The target was guanyl-specific ribonuclease Sa, a bacterial enzyme that cleaves RNA. The site on it consisted mostly of loops, one of them rich in glycine and proline, together with one face of a helix and a strand arginine.

Target sequence: MLAAGALAVTPGWARGPAIQDVGSVALAELPSEAQTTDRLIRAGGPFPYPKDGTVFGNRERLLPIKPRGHYREYTVKTPGARDRGARRIVCGGRPPTRPETCFYTGDHYASFRRIVY

Starting binder, an antibody Fv: VH: EVTLKESGPALVKPTQTLTLTCTFSGFSLSTEEFTVGWIRQPPGKALEWLANISPDDIKLYNPSLKNRLTISKDTSKNQVVLTMTNMDPVDTATYYCARGLTIENAVWGQGTMVTVSS VL: DIQMTQSPSSLSASVGDRVTITCLASEDIYENLAWYQQKPGKAPKLLIYAADFLKSGVPSRFSGSGSGTDYTLTISSLQPEDFATYYCQQSFGQSVTFGGGTKVEIK

Here is the predicted structure of the unmutated complex.
């Protein structure tokens, strides 16, 4: 399991995607459904999915470390999907309608890009 | 100054359909990013939310009434419209529209009284 | 559907009293809670949003607190203009629900 190949290229796994490596993306470059979700967040909902506005724990620490309750998650509709799909916006800061920072994920929290407005 | 004004019939007969219009002044539905909602209050009773229409035309309804309610926007007239079917005397209430119901910049209309009776 | 249980339904108090009003949500609403004041014949006015943020122009004697399912509005020193009916409102999820209201009357 700990394939010895790691010894040859030691730094990669220890310095994988660090918090500073979270890329950025302009809101206008995201899918139109993400732009819709951003507008709903700023309008204060209500939201179309039951889990929208719930606390996001950041347990894998891919986002800046903040107290519990700082981050909230919101669904970005995947066209044609019958379920929530894998697209989300995660925003931090209070009040939730004027968040400090928002992040987009297209892969169910496996990676994030910071949204630039 | 942002203002909202509800309009519609003061008297409706049972089984009829009520149509209420919320007309906005001091901002434009085509350029503003606010949720607009309808709330009612029977005389002497608590507030009851009816429906919201959010940016990009996302609509949510009170689950106990959703089969009777339709909300829509008419941006050319700067209006939000609520339709409620099969009116009954228990639906007698003051009907309010509000912008930004869930945020710090909430603005309410003054309300319009609708009486449902034969 | 999220139920809001507001208590008390009414109370009598004197000018200068500390008043507390509580709302219990049937499930976690993640601080998506507002407090409104309503005087007879008038539309409700927003006091507090996001559980504890005071709307601009509202006197500092009003404060909100709580998290999870339990929320409180406090008036630290009741004034004559504060005699009104108060409502909590949750806005979490797919619906909006108001509490049953609390009428605050002069003792």
């Amino acid at each position: 399991m700990l394939a010895a190949g790691a010894l040859a290229v030691t730094p990669g796994w220890a310095r994988g995607p660090a918090i500073q490596d979270v890329g950025s993306v302009a809101l206008a470059e995201l899918p139109s459904e993400a732009q819709t979700t951003d507008r709903l967040i700023r309008a204060g909902g209500p939201f179309p999915y039951p889990k929208d506005g719930t606390v996001f724990g950041n347990r894998e620490r891919l986002l800046p470390i903040k107290p519990r309750g700082h981050y909230r998650e919101y669904t970005v509709k995947t066209p044609g999907a019958r379920d929530r799909g894998a697209r989300r916006i995660v925003c931090g800061g209070r009040p939730p309608t004027r968040p400090e920072t928002c992040f987009y994920t297209g892969d169910h929290y496996a990676s994030f890009r910071r949204i630039v407005y | 100054e942002v203002t909202l004004k509800e309009s519609g019939p003061a008297l409706v007969k049972p089984t009829q359909t009520l149509t209420l219009t919320c007309t906005f002044s001091g901002f434009s539905l085509s350029t503003e990013e606010f949720t607009v909602g309808w709330i009612r209050q029977p005389p002497g009773k608590a507030l009851e939310w009816l429906a919201n229409i959010s940016p990009d035309d996302i609509k949510l309804y009170n689950p106990s009434l959703k089969n009777r309610l339709t909300i829509s926007k008419d941006t050319s007239k700067n209006q939000v419209v609520l339709t409620m079917t099969n009116m009954d005397p228990v639906d007698t209430a003051t009907y309010y529209c509000a912008r930004g119901l869930t945020i710090e910049n909430a603005v309410w209309g003054q309300g319009t009284m609708v009486t449902v009776s034969s | 559907d999220i139920q809001m249980t507001q208590s008390p339904s009414s109370l009598s108090a004197s000018v200068g009293d500390r008043v507390t009003i509580t709302c219990l949500a049937s499930e976690d609403i993640y601080e998506n809670l507002a407090w409104y004041q309503q005087k007879p014949g008038k539309a409700p006015k927003l006091l507090i949003y996001a559980a504890d943020f005071l709307k601009s122009g509202v006197p500092s004697r009003f404060s909100g607190s709580g998290s999870g399912t339990d929320y409180t509005l406090t008036i630290s020193s009741l004034q004559p203009e504060d005699f009104a009916t108060y409502y909590c409102q949750q806005s979490f999820g797919q619906s909006v629900t108001f509490g049953g209201g609390t009428k605050v009357e002069i003792k």

Binder residues are marked HC (heavy chain) or LC (light chain), and numbering is sequential along each chain, following no antibody scheme. Every structure and binding outcome described here was predicted by computation, and none was measured. In each round, mutations were made to the best design so far, the incumbent, and the variant was compared with it.

Round 1 changed LC tyrosine 49 to leucine. This framework tyrosine lay against target Pro95 and hydrogen-bonded to target Arg98. Predicted binding was greatly reduced, and the variant could not be placed reliably on the target. Leucine lacks both the flat ring and the hydroxyl, so it probably reproduced neither interaction well.

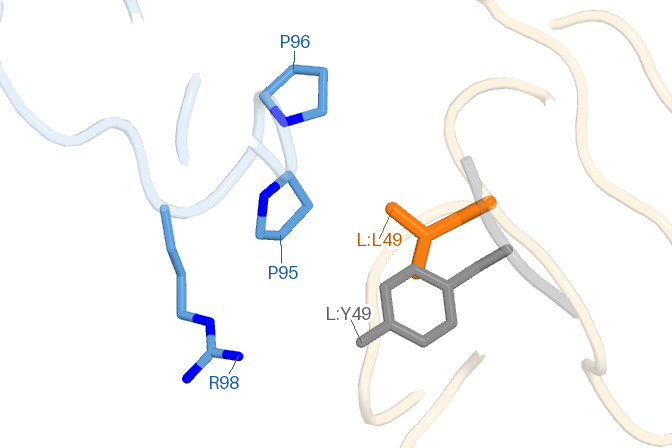
LC tyrosine 49 to leucine, with the old side chain in gray, the new one in orange, and target Pro95, Pro96 and Arg98 in blue. In every panel, a dashed line is a polar contact in that particular model; the discussion ignores those that don't recur across predictions.

In round 2, the mutation was LC serine 91 to alanine, at a CDR-L3 position that grazed target Pro46. Predicted binding was essentially unchanged, and the incumbent stayed. Alanine brushed target Gly44, Gly45 and Pro46, while HC Thr102 lost its hydrogen bond to the backbone of target Ala43. The serine hydroxyl seemed to contribute little.

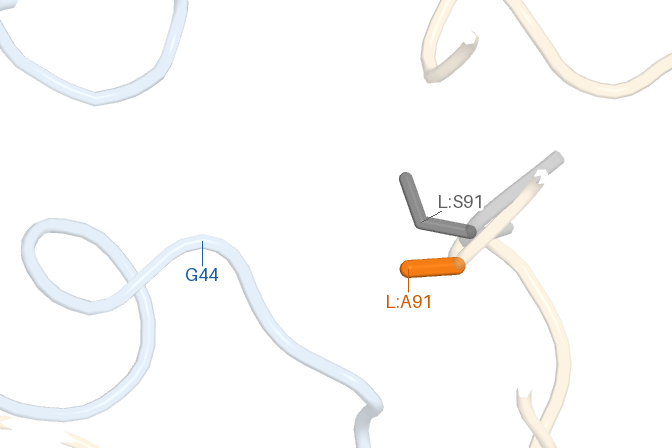
LC serine 91 to alanine, beside target Gly44.

Round 3 converted LC phenylalanine 53 to tyrosine in CDR-L2, where the ring rested on target Arg94 and Pro95. The variant was predicted to bind worse. Its placement was uncertain, but the added hydroxyl may have been crowded or left without a polar partner.

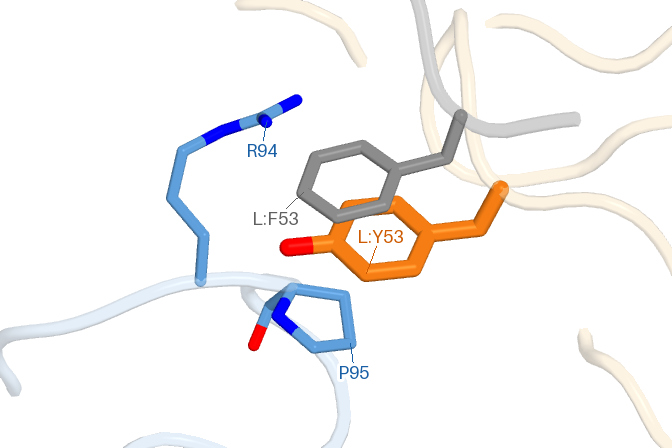
LC phenylalanine 53 to tyrosine, with target Arg94 and Pro95.

Round 4 took the adjacent LC aspartate 52 to glutamine. The aspartate formed a salt bridge with target Arg94. Predicted binding was much weaker, and no dependable model of the complex emerged. A longer, neutral amide cannot balance an arginine's charge, which suggested that the ion pair mattered.

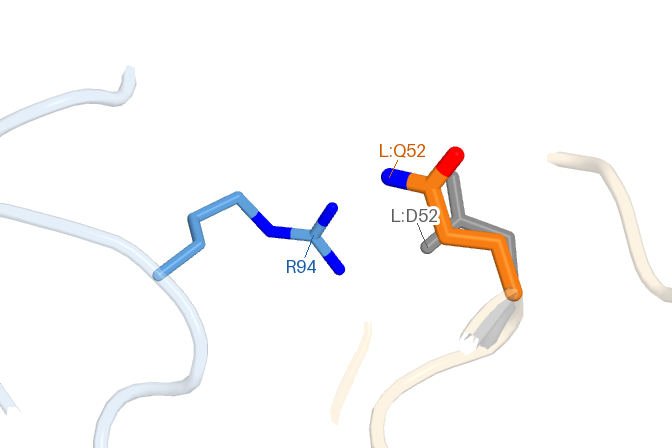
LC aspartate 52 to glutamine, overlaid on the incumbent's pose near target Arg94.

Round 5 mutated LC serine 95 to phenylalanine in CDR-L3, where the serine had only marginal contact with target Pro46. This was predicted to impair binding severely. No trustworthy contacts were available to explain why, although a bulky ring might have disturbed the loop through which LC Gly93 and Gln94 bonded to the target backbone.

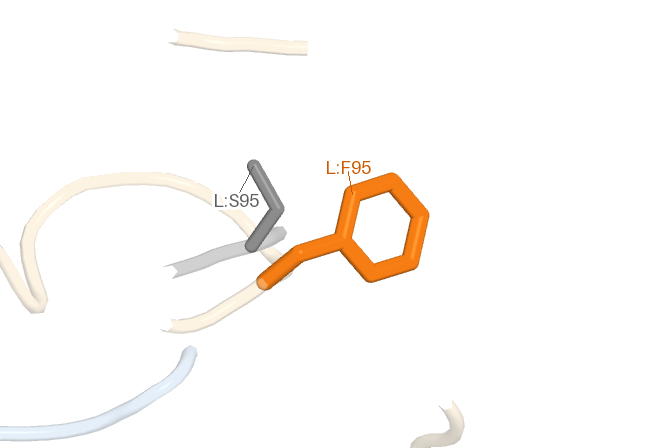
LC serine 95 to phenylalanine, with no target residue near enough to be drawn.

Round 6 changed HC threonine 35 to isoleucine. This CDR-H1 residue lightly touched target Ala43, Gly45 and Pro46. Predicted binding fell sharply, and the binding geometry was left unresolved. Isoleucine puts an ethyl group in place of the hydroxyl, probably a poor match for the polar backbone of the nearby target loop.

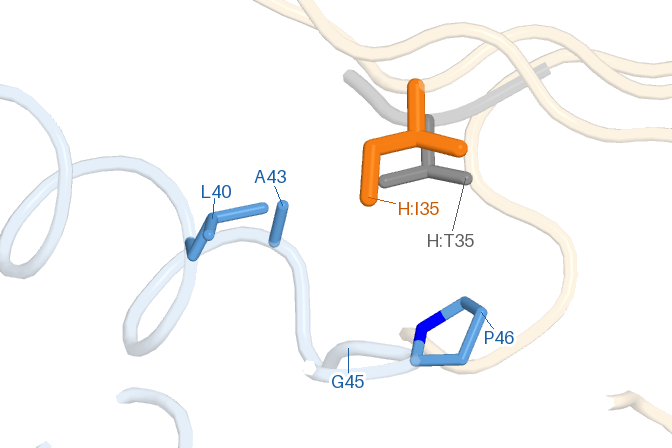
HC threonine 35 to isoleucine, among target Leu40, Ala43, Gly45 and Pro46.

Round 7 combined HC threonine 35 to isoleucine with HC isoleucine 103 to histidine. The threonine bordered the same target loop as before, and HC Ile103, in CDR-H3, sat against target Ala43 and Thr97. Predicted binding was reduced, again without a reliable complex. The loss was smaller than with HC Ile35 alone, so histidine may have compensated in part, though no contacts showed how.

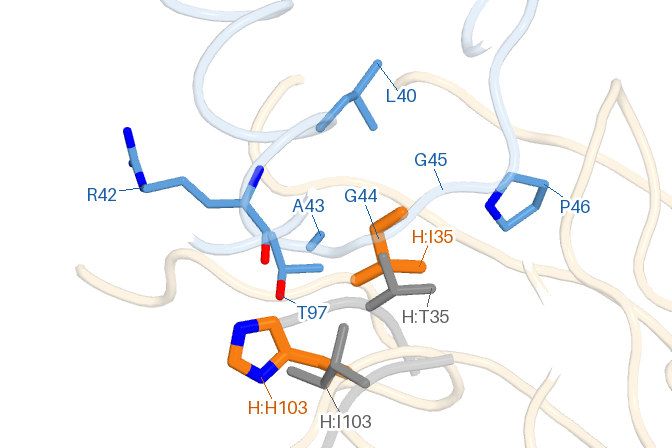
HC threonine 35 to isoleucine and isoleucine 103 to histidine, near target Ala43, Gly45, Pro46 and Thr97.

Round 8 paired HC threonine 31 to proline with LC phenylalanine 92 to histidine. The CDR-H1 threonine had no consistent target contact, whereas the CDR-L3 phenylalanine lay on target Gly53 and Thr54. Predicted binding was greatly improved, and both mutations passed into a new incumbent. Proline likewise made no lasting contact, and histidine only skimmed target Pro50, Asp52, Gly53 and Thr54. The contacts did not explain the gain, nor could either mutation be credited alone. Proline may have stiffened its loop, or histidine may have suited the polar surroundings.

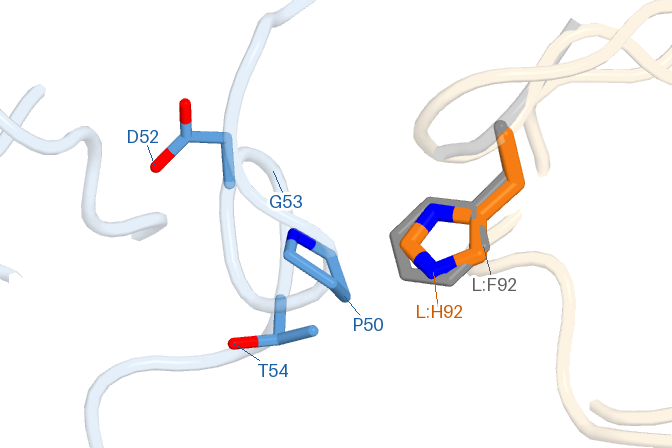
LC phenylalanine 92 to histidine, with target Pro50, Asp52, Gly53 and Thr54.

Round 9 made two CDR-H2 mutations facing the helix, HC aspartate 56 to tryptophan and HC isoleucine 58 to valine. The aspartate touched target Thr36 and formed a salt bridge with target Arg39, while the isoleucine met target Leu40. The variant was predicted to bind far worse. Tryptophan kept only the contact with target Thr36, and valine lay against target Pro48 instead of Leu40. The lost charge pair, the altered hydrophobic contact or both could have been responsible.

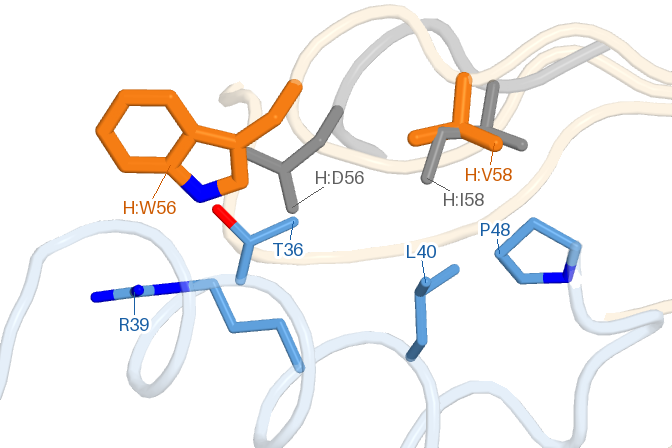
HC aspartate 56 to tryptophan and isoleucine 58 to valine, with target Thr36, Arg39, Leu40 and Pro48.

Round 10 changed LC glutamate 31 to glutamine in CDR-L1 and LC aspartate 52 to tyrosine in CDR-L2. These acids formed salt bridges with target Arg72 and Arg94, respectively. Predicted binding was much weaker, and the variant had no well-defined position on the target. Removing two charge pairs was the likely cause, consistent with round 4, although the glutamate's own share was not isolated.

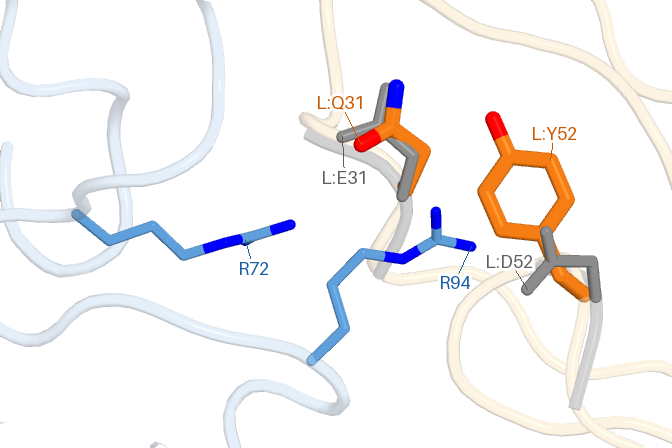
LC glutamate 31 to glutamine and aspartate 52 to tyrosine, with target Arg72 and Arg94.

In round 11, HC asparagine 52 to tyrosine altered a CDR-H2 residue that rested on target Pro46. Predicted binding stayed about the same, and the mutation was not kept. Tyrosine contacted the same proline, suggesting that either an amide or a ring could cover it.

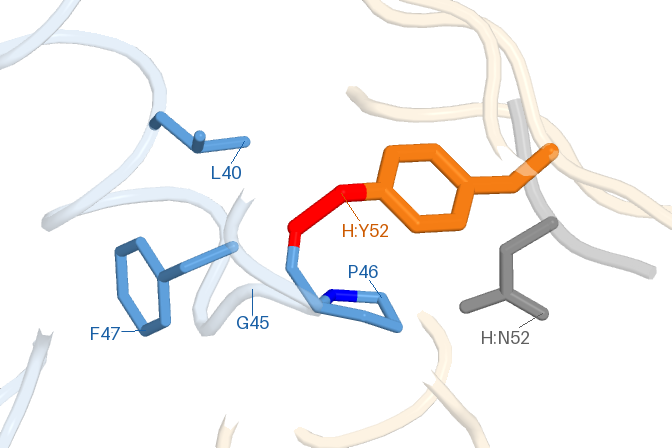
HC asparagine 52 to tyrosine, with target Leu40, Gly45, Pro46 and Phe47.

Round 12 mutated HC serine 54 to tryptophan in the same loop, where the serine just reached target Leu40 and Pro46. A large reduction in predicted binding followed. Tryptophan pressed against target Leu40, Gly45 and Pro46, but HC Asn52 lost its contact with that proline. The indole apparently gained its contacts by crowding an existing fit.

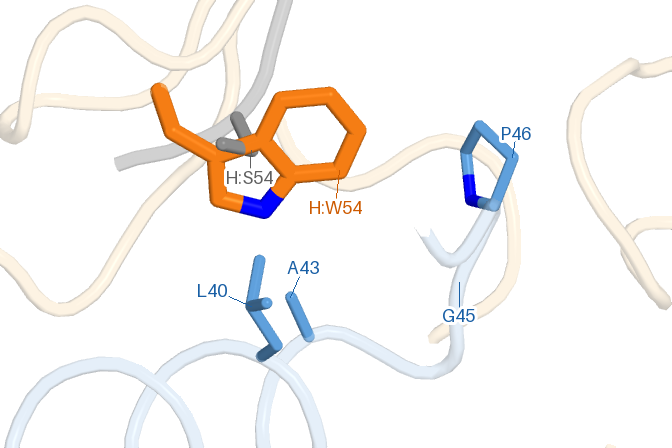
HC serine 54 to tryptophan, among target Leu40, Ala43, Gly45 and Pro46.

Round 13 took LC tyrosine 30 to leucine in CDR-L1. The tyrosine covered target Thr54 and Val55, and its backbone hydrogen-bonded to target Arg72. The mutation was predicted to impair binding. Leucine retained all these contacts, so they did not account for the loss, though a broad ring may have covered the patch more fully.

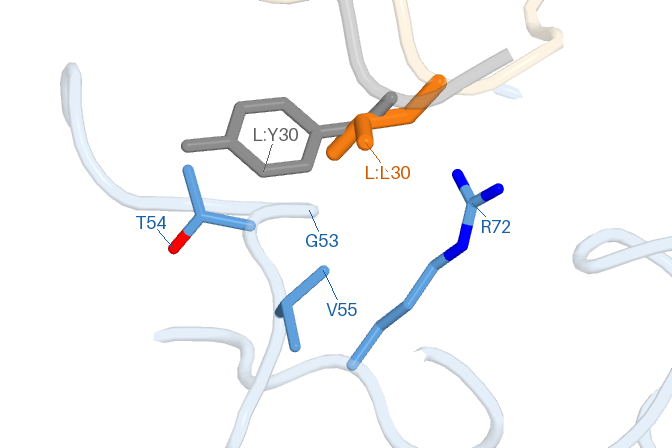
LC tyrosine 30 to leucine, with target Gly53, Thr54, Val55 and Arg72.

Round 14 changed HC leucine 101 to phenylalanine, at a CDR-H3 position without persistent target contact. Predicted binding was stronger, and the variant became the incumbent. Phenylalanine did not steadily engage the target either, so the benefit was presumably indirect, perhaps through support for the loop carrying HC Thr102 and Ile103.

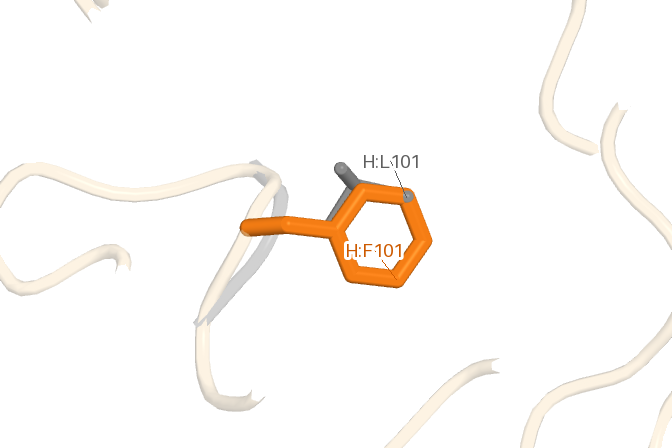
HC leucine 101 to phenylalanine, with no target residue near enough to be drawn.

Round 15 combined HC asparagine 52 to tyrosine with HC serine 54 to leucine. The asparagine lay on target Pro46, and the serine grazed target Leu40, Gly45 and Pro46. This variant was predicted to bind much worse and was set aside. Tyrosine kept the proline contact, leucine met target Leu40, and LC Ser91 gained a hydrogen bond to the backbone of target Gly44. However, HC Thr35 lost its bond to the backbone of target Gly45, and HC Pro55 and Leu60 parted from target Ala43 and Phe47, respectively. Since the tyrosine alone had been tolerated, bulk at HC position 54 was the likelier cause, as in round 12.

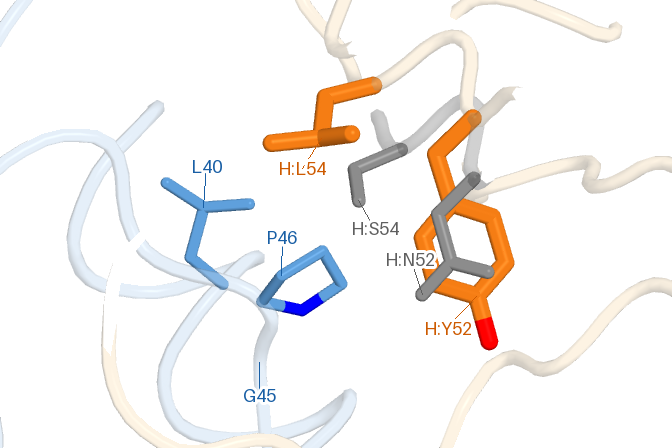
HC asparagine 52 to tyrosine and serine 54 to leucine, with target Leu40, Gly45 and Pro46.

The best design overall came from round 14 and carried HC threonine 31 to proline, HC leucine 101 to phenylalanine and LC phenylalanine 92 to histidine. It was predicted to bind far better than the starting Fv, and its interface was modelled with confidence.

Final design: VH: EVTLKESGPALVKPTQTLTLTCTFSGFSLSPEEFTVGWIRQPPGKALEWLANISPDDIKLYNPSLKNRLTISKDTSKNQVVLTMTNMDPVDTATYYCARGFTIENAVWGQGTMVTVSS VL: DIQMTQSPSSLSASVGDRVTITCLASEDIYENLAWYQQKPGKAPKLLIYAADFLKSGVPSRFSGSGSGTDYTLTISSLQPEDFATYYCQQSHGQSVTFGGGTKVEIK

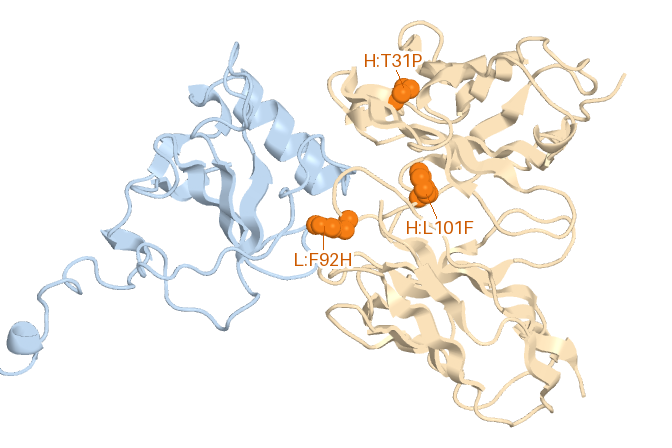
The final complex, with the target in pale blue, the binder in pale orange and the side chains that differ from the start as orange spheres.

Taken together, the predictions favored acidic side chains opposite the target's arginines: LC Asp52 for Arg94 and, on the less direct evidence of paired mutations, LC Glu31 for Arg72 and HC Asp56 for Arg39. They also favored aromatic rings, with LC Tyr30 over target Thr54 and Val55, and LC Tyr49 and Phe53 at target Pro95. HC Ile58, Leu60 and Ile103 supplied hydrophobic contacts, while HC Thr35 and Thr102 and LC Gly93 and Gln94 hydrogen-bonded to the target backbone between Gly44 and Pro48. The changes to avoid were neutralizing the acids, replacing either LC tyrosine with leucine, adding a hydroxyl to LC Phe53, and putting larger hydrophobic residues at HC Thr35, HC Ser54 or LC Ser95. The predicted gains came from keeping these features and changing loop residues at or beyond the edge of the interface.